# Side-chain substitutions in a minibinder against a Zoogloea C-type cytochrome

The target was a C-type cytochrome from Zoogloea.

Target sequence: MAARLLTCAFALFATTSPLHAVEVADPNVKVDTSGLATLSGNPASNPYRGNARAADIGRTAFNQACARCHGIDAVNKGQVGPDLTKMDRACRRITDPAVQRLCVEDNDDFFLKSVQQGKVRVGVVHMPAWQDVLSPAAIWTLRTFLETRRGQ

Starting binder sequence: SEMEEFKEFAKLLRKRILKEYGEEKEYKFLNFLKKNYGLDSDDDLYDDDVEVDEEEFEKLLEKFKDVFEEFEKEFEEYKRRKNQ

Folding the sequences together gives this model.
């Protein structure tokens, strides 16, 4: 069973051998979250949900770190990374609010783990790990920004 | 192709799960597909207008029985943890 694997190596301005399929998080990305509540630990659900300042921070961070593969402002016009505006589509179809919340929180956990750990299938880098570049707070600003892009 | 058959299987099973078990099992199935097979943005999975040929569905279910059983095991484990 093969998933469509999209590599960001070309989008990262491949300056080395074309035989390198490894995608590496850009260590120069800096996300200033000092205006947001300080997080303890590694929360599994979005503590910034609905926070407009977090969404603004997340938009800037997204366009620096993620847009090369996922499109500026998450507007996907290519085939490199999946359309992240569709992340919560299944949840938005749910009519029971309690079940919808569970669905959204499942997506929160999946998002956090995917960004921190990356997605690697055997021998192919799917998405680089960002845990050494992006703090949990920065990651939740990305999620919060993406939530403003819903419905596309 | 086998990918097209898998997508058809997933679409038909989703619709049946929703009808027979409700929204919680449906979203857990969709998340299972996303996590294990990368199927989370395909508009075709949500096509509720597809007609189900029971013979075709049973053929697909037999072909993808291991996927179905893997999901059922995962969902049963989820329900157990939730009830604790």
């Amino acid at each position: 069973m093969a998933a469509r694997l999209l590599t960001c190596a070309f989008a990262l301005f491949a300056t080395t051998s074309p035989l390198h399929a490894v995608e590496v998080a850009d260590p120069n990305v800096k996300v200033d979250t000092s205006g947001l509540a300080t997080l303890s630990g590694n929360p599994a659900s979005n503590p910034y949900r609905g926070n407009a300042r977090a969404a603004d921070i997340g938009r800037t961070a997204f366009n620096q770190a993620c847009a090369r593969c996922h499109g500026i402002d998450a507007v996907n016009k290519g085939q490199v990374g999946p359309d992240l505006t569709k992340m919560d589509r299944a949840c938005r179809r749910i009519t029971d609010p309690a079940v919808q919340r569970l669905c959204v929180e499942d997506n929160d956990d999946f998002f956090l783990k995917s960004v921190q750990q990356g997605k690697v299938r055997v021998g192919v880098v799917h998405m680089p790990a960002w845990q050494d570049v992006l703090s949990p707070a920065a990651i939740w600003t990305l999620r919060t920004f993406l939530e403003t892009r819903r419905g596309q | 192709s086998e990918m097209e058959e898998f997508k058809e299987f997933a679409k038909l099973l989703r619709k049946r799960i929703l009808k027979e078990y409700g929204e919680e099992k449906e979203y857990k199935f969709l998340n299972f597909l996303k996590k294990n097979y990368g199927l989370d943005s395909d508009d075709d999975l949500y096509d509720d207008d597809v007609e189900v040929d029971e013979e075709e569905f049973e053929k697909l279910l037999e072909k993808f029985k291991d996927v179905f059983e893997e999901f059922e095991k995962e969902f049963e484990e989820y329900k157990r943890r939730k009830n604790q």

All structures and binding outcomes described here were predicted by computation, and none was measured in an assay.

## 1. Asn31Asp

Asn31, in the binder's second helix, formed a hydrogen bond with the target's Asp106. Due to Asn31Asp, the predicted interaction was undermined, and the starting design remained the incumbent. Although the binder's Tyr27 gained a hydrogen bond to Asp106, the new carboxylate lay close to that acidic residue, probably replacing attraction with repulsion.

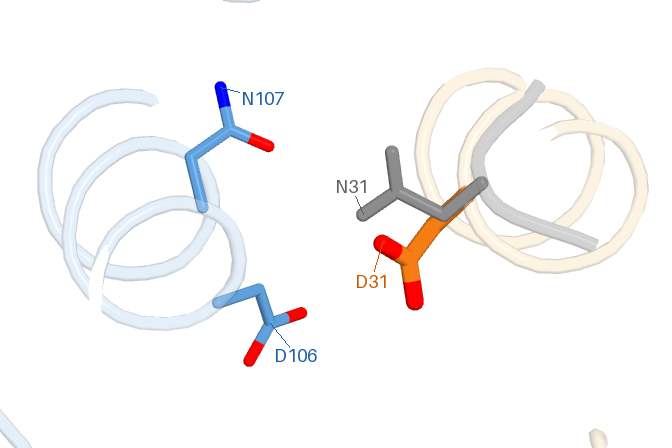
Asn31Asp beside target Asp106 and Asn107, with the old side chain in gray, the new one in orange and target residues in blue. Dashes in these pictures mark polar contacts in a single prediction; a bond that most other predictions lack is treated as absent in the text.

## 2. Lys34Met and Asp43Glu

Lys34, in helix 2, hydrogen-bonded to target Asn107 and rested against Phe110, while the loop residue Asp43 formed salt bridges with target Lys86 and Arg89. For this double variant, predicted binding improved, and it became the incumbent. Met34 lay against target Met87 and Phe110, and the binder's Asn31 took up a hydrogen bond to Asn107, whereas Glu43 only grazed Arg89. Nonpolar contact may have outweighed the lost salt bridges, but neither mutation was tested alone.

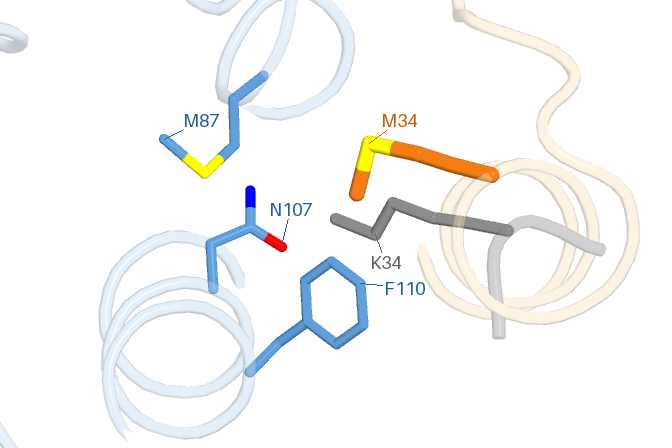
Lys34Met with target Met87, Asn107 and Phe110.

## 3. Lys35Arg

In the incumbent, Lys35 of helix 2 paired with target Asp106 and leaned on Phe110. Lys35Arg produced tighter predicted binding and was carried forward. Arginine kept both contacts and added a hydrogen bond to target Asn107, plausibly because its broad guanidinium group can serve neighbouring acceptors at once. Elsewhere, binder Asp40 gained a salt bridge to target Lys86, and Met34 left Phe110.

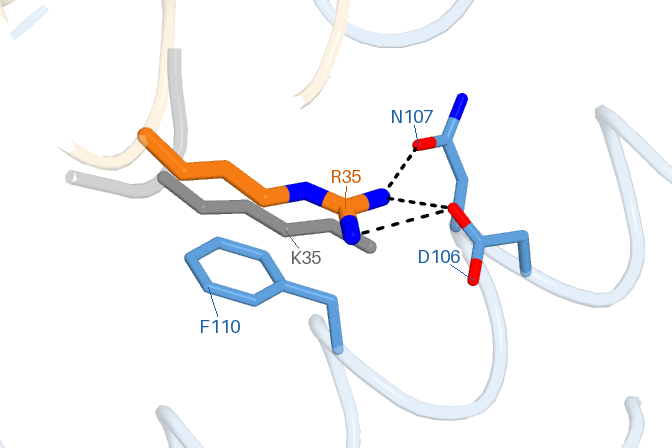
Lys35Arg with target Asp106, Asn107 and Phe110.

## 4. Glu23Phe

Glu23, in helix 2, sat against the target's loop at Ile94 and Thr95, hydrogen-bonding to the Thr95 side chain and the backbone of Thr95 and Asp96. The predicted effect of Glu23Phe was much weaker binding, and it was discarded. The variant could not be placed reliably on the target, so its contacts were unknown. A phenyl ring, however, could not have reproduced those hydrogen bonds.

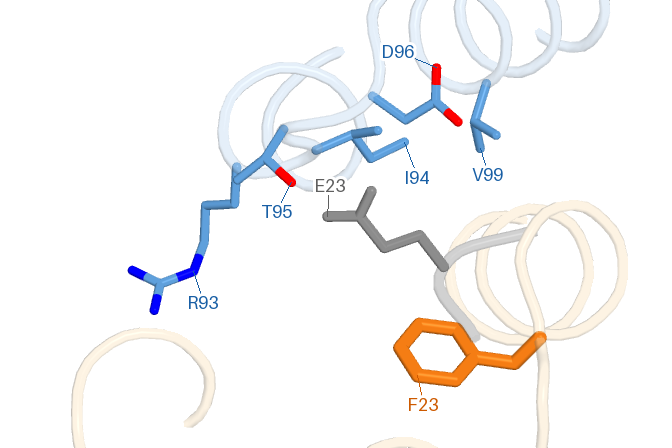
Glu23Phe, superimposed on the earlier design's pose, with target Arg93, Ile94, Thr95, Asp96 and Val99.

## 5. Glu23Lys

This variant replaced the same loop-binding glutamate with a positively charged side chain. Due to Glu23Lys, the predicted interaction was severely undermined, and the incumbent stood. Again no dependable binding geometry emerged. Lysine is polar, but its ammonium group cannot accept hydrogen bonds, which suggested that the target's backbone needed an acceptor here.

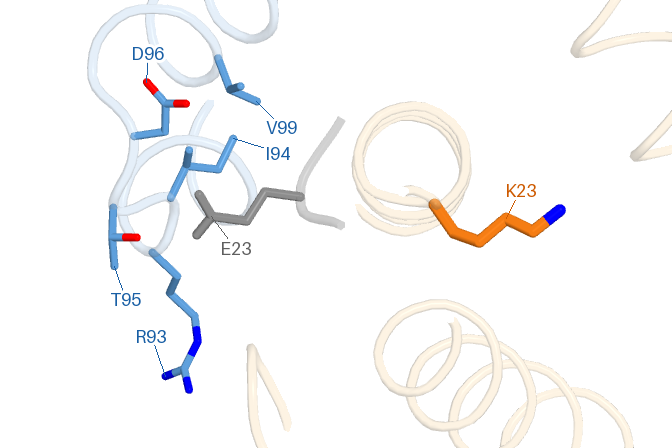
Glu23Lys, overlaid on the earlier design's pose, with target Arg93, Ile94, Thr95, Asp96 and Val99.

## 6. Asn31Arg and Asp40Arg

Asn31 hydrogen-bonded to target Asp106 and Asn107, and Asp40, in the binder's loop, paired with target Lys86. For this variant, modelled binding deteriorated sharply, and it was set aside. Arg31 formed a salt bridge with Asp106 and still bonded to Asn107, but Arg40 merely brushed target Val80, Gly81 and Pro82. The binder's Tyr27, Leu30 and Arg35 also lost contacts. Crowding at position 31 or charge reversal near Lys86 could have been responsible.

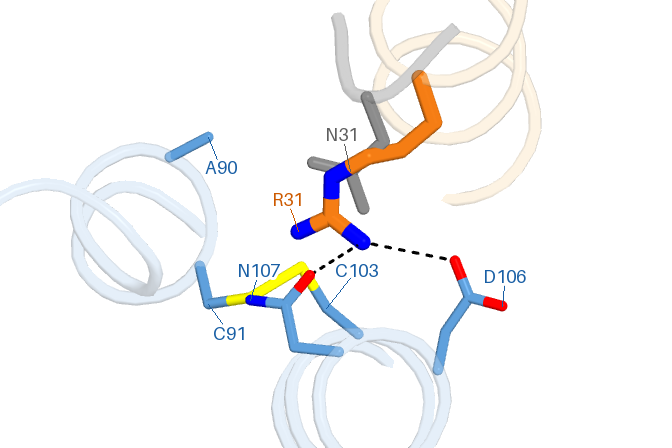
Asn31Arg with target Ala90, Cys91, Cys103, Asp106 and Asn107.

## 7. Met34Gln

By this stage Met34 made only marginal contact with target Met87. Compared with the incumbent, Met34Gln produced tighter predicted binding and was adopted. The glutamine hydrogen-bonded to the backbone of target Lys86, and binder Asp42 gained a salt bridge to the same lysine. An amide of similar length apparently turned an underused position into a polar anchor.

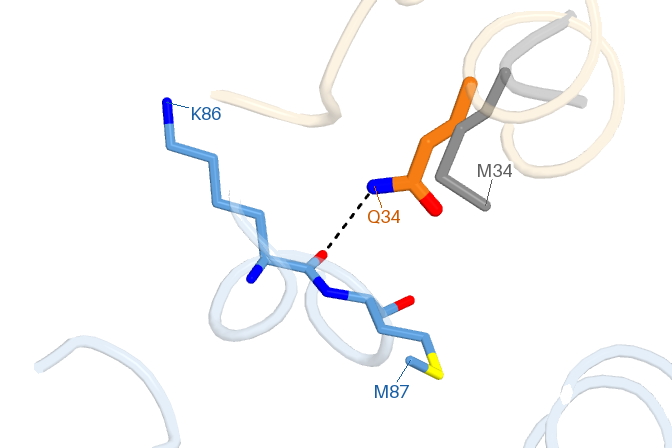
Met34Gln with target Lys86 and Met87.

## 8. Asn36Asp and Tyr46Phe

Asn36, in helix 2, hydrogen-bonded to target Arg121, and the loop residue Tyr46 lay against target Arg93. The predicted effect of these mutations was neither stronger nor weaker binding, so the incumbent was retained. Phe46 preserved the Arg93 contact, while Asp36 lost its hydrogen bond and only skimmed target Ala2 and Arg4. Unless the changes offset each other, both that bond and the tyrosine hydroxyl were dispensable.

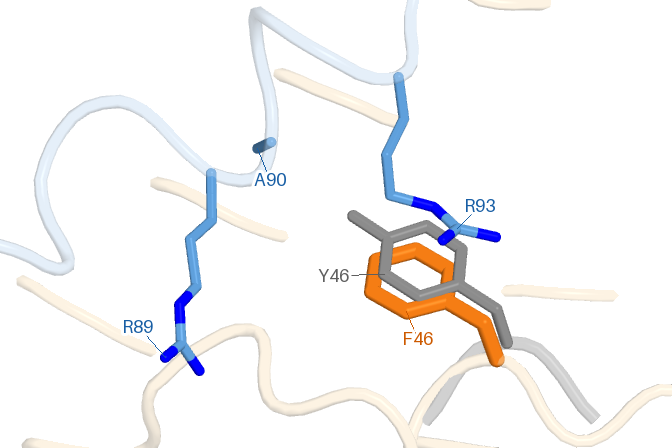
Tyr46Phe with target Arg89, Ala90 and Arg93.

## 9. Asp42Glu

Asp42, in the binder's loop, formed salt bridges with target Lys86 and Arg89. Asp42Glu left the predicted interaction essentially undisturbed and was not carried forward. Glu42 paired with target Arg89 and Arg92, binder Asp40 moved from Lys86 to Arg89, and binder Glu43 took up Lys86. The acidic loop seemed able to exchange partners across this basic patch at little cost.

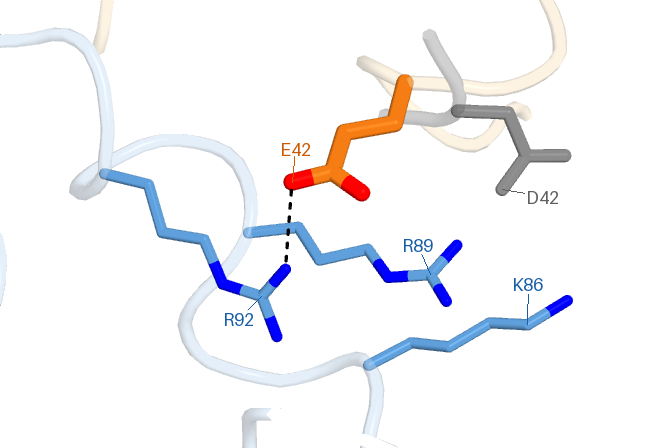
Asp42Glu with target Lys86, Arg89 and Arg92.

## 10. Tyr27Leu

Tyr27, in helix 2, nestled among target Ile94, Val99, Leu102, Cys103 and Asp106. For the Tyr27Leu variant, computed binding deteriorated greatly, and it was rejected. Leucine reached only target Arg93 and Ile94, the binder shifted, and its Glu23 lost the hydrogen bonds to Thr95. The shorter, branched side chain presumably could not span this largely hydrophobic surface and hold the helix in position.

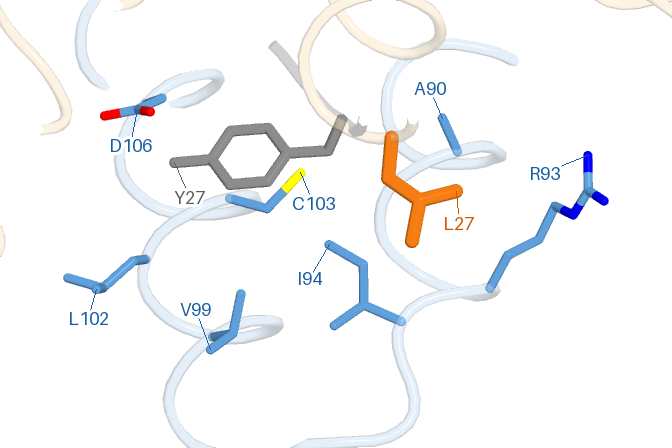
Tyr27Leu with target Ala90, Arg93, Ile94, Val99, Leu102, Cys103 and Asp106.

## 11. Lys28Asn and Leu30Val

In helix 2, Lys28 formed a salt bridge with target Asp106 and Leu30 touched target Ala90. Together the mutations produced roughly equivalent predicted binding, and the incumbent stayed. Val30 still met Ala90, but Asn28 had no persistent partner. The binder's Asn31 and Arg35 released Asp106 while its Tyr27 and Lys82 engaged it, an exchange that may have compensated for the losses.

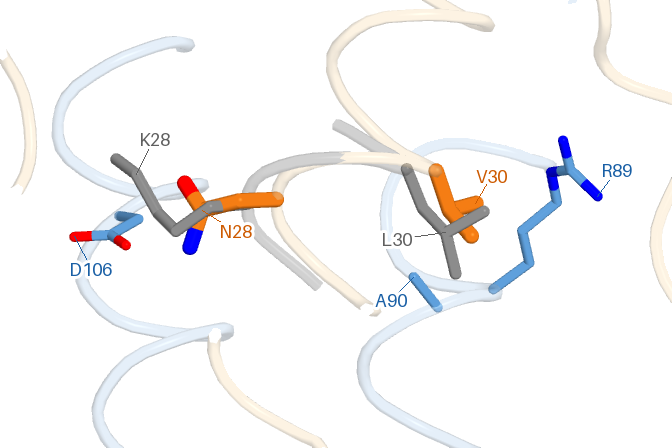
Lys28Asn and Leu30Val with target Arg89, Ala90 and Asp106.

## 12. Glu23Gln

Here an amide replaced the carboxylate that bonded to target Thr95 and Asp96. The expected effect of Glu23Gln was that binding became neither stronger nor weaker, and glutamate was kept. Gln23 retained the hydrogen bonds and the contact with target Ile94. Set beside the phenylalanine and lysine variants, this implied that the site needed a suitably placed acceptor more than a negative charge.

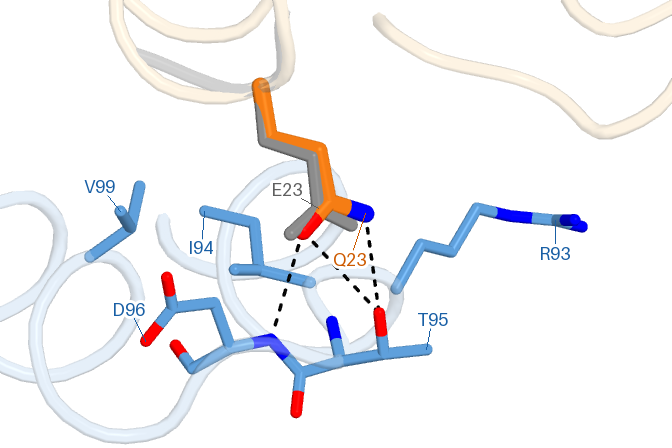
Glu23Gln with target Arg93, Ile94, Thr95, Asp96 and Val99.

## 13. Tyr27Met and Tyr46Asn

Tyr27 covered the target surface formed by Ile94, Val99, Leu102, Cys103 and Asp106, and Tyr46 rested on target Arg93. Due to these mutations, the predicted interaction was undermined, and neither was retained. Met27 held Ile94, Leu102 and Cys103 but missed Val99 and Asp106, while Asn46 made no stable contact. The loss of either aromatic ring could have contributed.

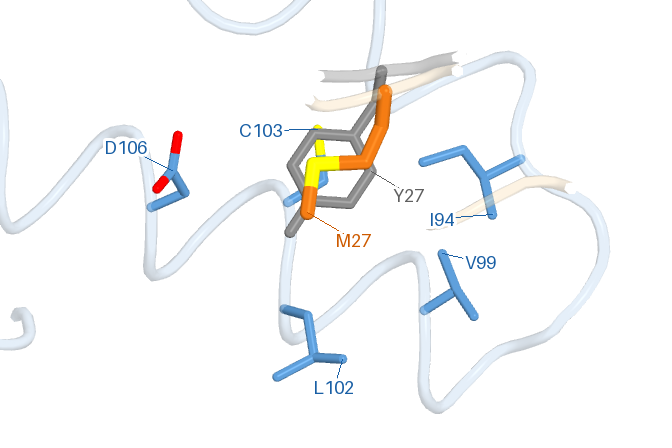
Tyr27Met with target Ile94, Val99, Leu102, Cys103 and Asp106.

## 14. Asn31Asp and Asp40Glu

Asn31 bonded to target Asp106 and Asn107, while Asp40 lay against target Lys86 in a salt bridge. For this variant, predicted binding deteriorated steeply, leaving the incumbent in place. Asp31 scarcely reached Asn107, Glu40 scarcely reached Lys86, and binder Gln34 lost its backbone hydrogen bond. Asn31Asp had already been unfavorable alone in the starting design, so the larger decline hinted at an added cost from lengthening residue 40, although the backgrounds differed.

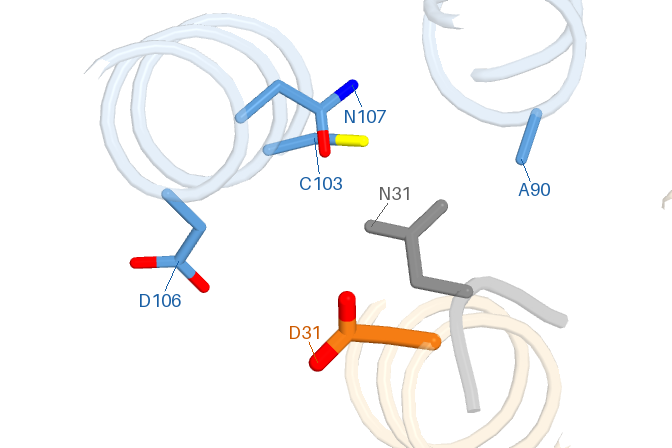
Asn31Asp with target Ala90, Cys103, Asp106 and Asn107.

## 15. Arg35Val

Arg35 engaged target Asp106 by a salt bridge, Asn107 by a hydrogen bond and Phe110 by close packing. Relative to the incumbent, Arg35Val produced far looser predicted binding and was dropped. Valine kept only Phe110, and binder Asn31 also lost its bonds to Asp106 and Asn107. New contacts from the binder's Gln34 and Ser41 did not make up the difference, suggesting that arginine supported the surrounding polar network.

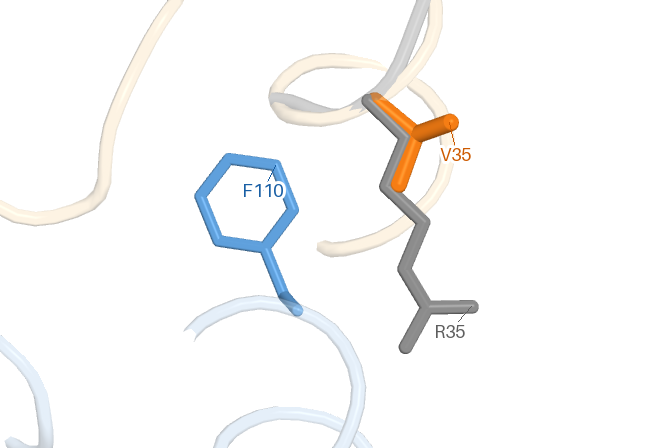
Arg35Val with target Phe110, the old binder superimposed on the new pose.

## 16. Glu24Ile and Tyr46Asp

Glu24, in helix 2, lay at the fringe of target Val99 and Leu102, and Tyr46 contacted target Arg93. The predicted effect of the pair was weaker binding, and the incumbent was unchanged. Ile24 settled against Val99, but Asp46 found no lasting partner despite its complementary charge, and binder Arg14 lay near the like-charged Arg93. Removal of the ring was a plausible cause, though it was not isolated.

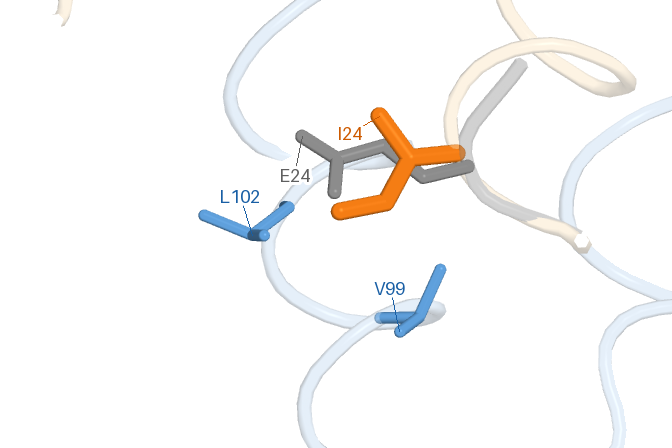
Glu24Ile with target Val99 and Leu102.

## 17. Gln34Leu and Asp40Gly

Both original residues engaged target Lys86, Gln34 through its backbone and Asp40 through its charged side chain. Due to Gln34Leu and Asp40Gly, the predicted interaction was severely undermined, and the variant was discarded. No trustworthy arrangement of the complex was obtained. Neither replacement could make the original polar contact, and glycine may also have loosened the loop, but their separate contributions were unresolved.

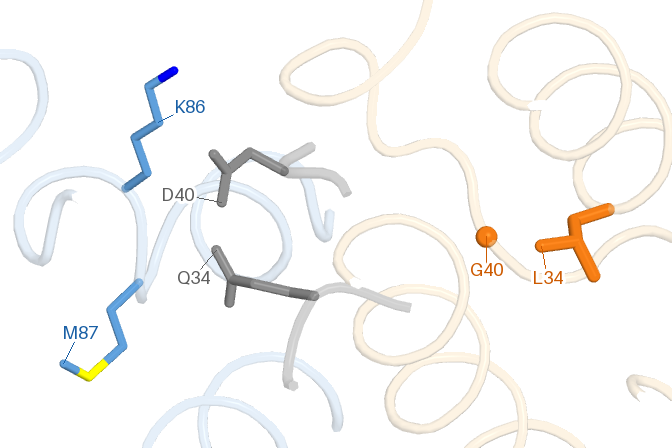
Gln34Leu and Asp40Gly, overlaid on the earlier design's pose, with target Lys86 and Met87.

## The preferred design and the target's requirements

The best design was variant 7, which differed from the start by Lys34Gln, Lys35Arg and Asp43Glu. Its predicted binding was far better than that of the starting design, and its interface was modelled with confidence.

Final binder sequence: SEMEEFKEFAKLLRKRILKEYGEEKEYKFLNFLQRNYGLDSDEDLYDDDVEVDEEEFEKLLEKFKDVFEEFEKEFEEYKRRKNQ

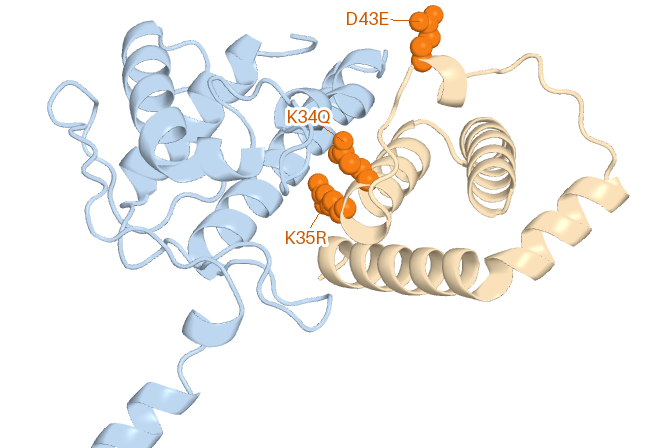
The final complex, with the target in pale blue, the binder in pale orange and side chains that differ from the start as orange spheres.

The predictions favored an interface carried mainly by the binder's second helix. Position 23 called for a hydrogen-bond acceptor, glutamate or glutamine, facing the target's Thr95 and Asp96. Position 27 was best served by tyrosine spanning target Ile94, Val99, Leu102 and Cys103. Asparagine at 31 and arginine at 35 suited target Asp106 and Asn107, and glutamine at 34 reached the backbone of target Lys86.

In the binder's loop, the predictions favored acidic residues facing target Lys86 and Arg89, and an aromatic ring at 46 against target Arg93. Aspartate was the safest choice at 40, where every replacement accompanied a large predicted loss, though always alongside another mutation. Positions 28, 30, 36 and 42 tolerated the substitutions tried. The changes to avoid, on these predictions, were a side chain unable to accept hydrogen bonds at 23, a smaller aliphatic residue at 27, a negative charge at 31 and a short nonpolar residue at 35.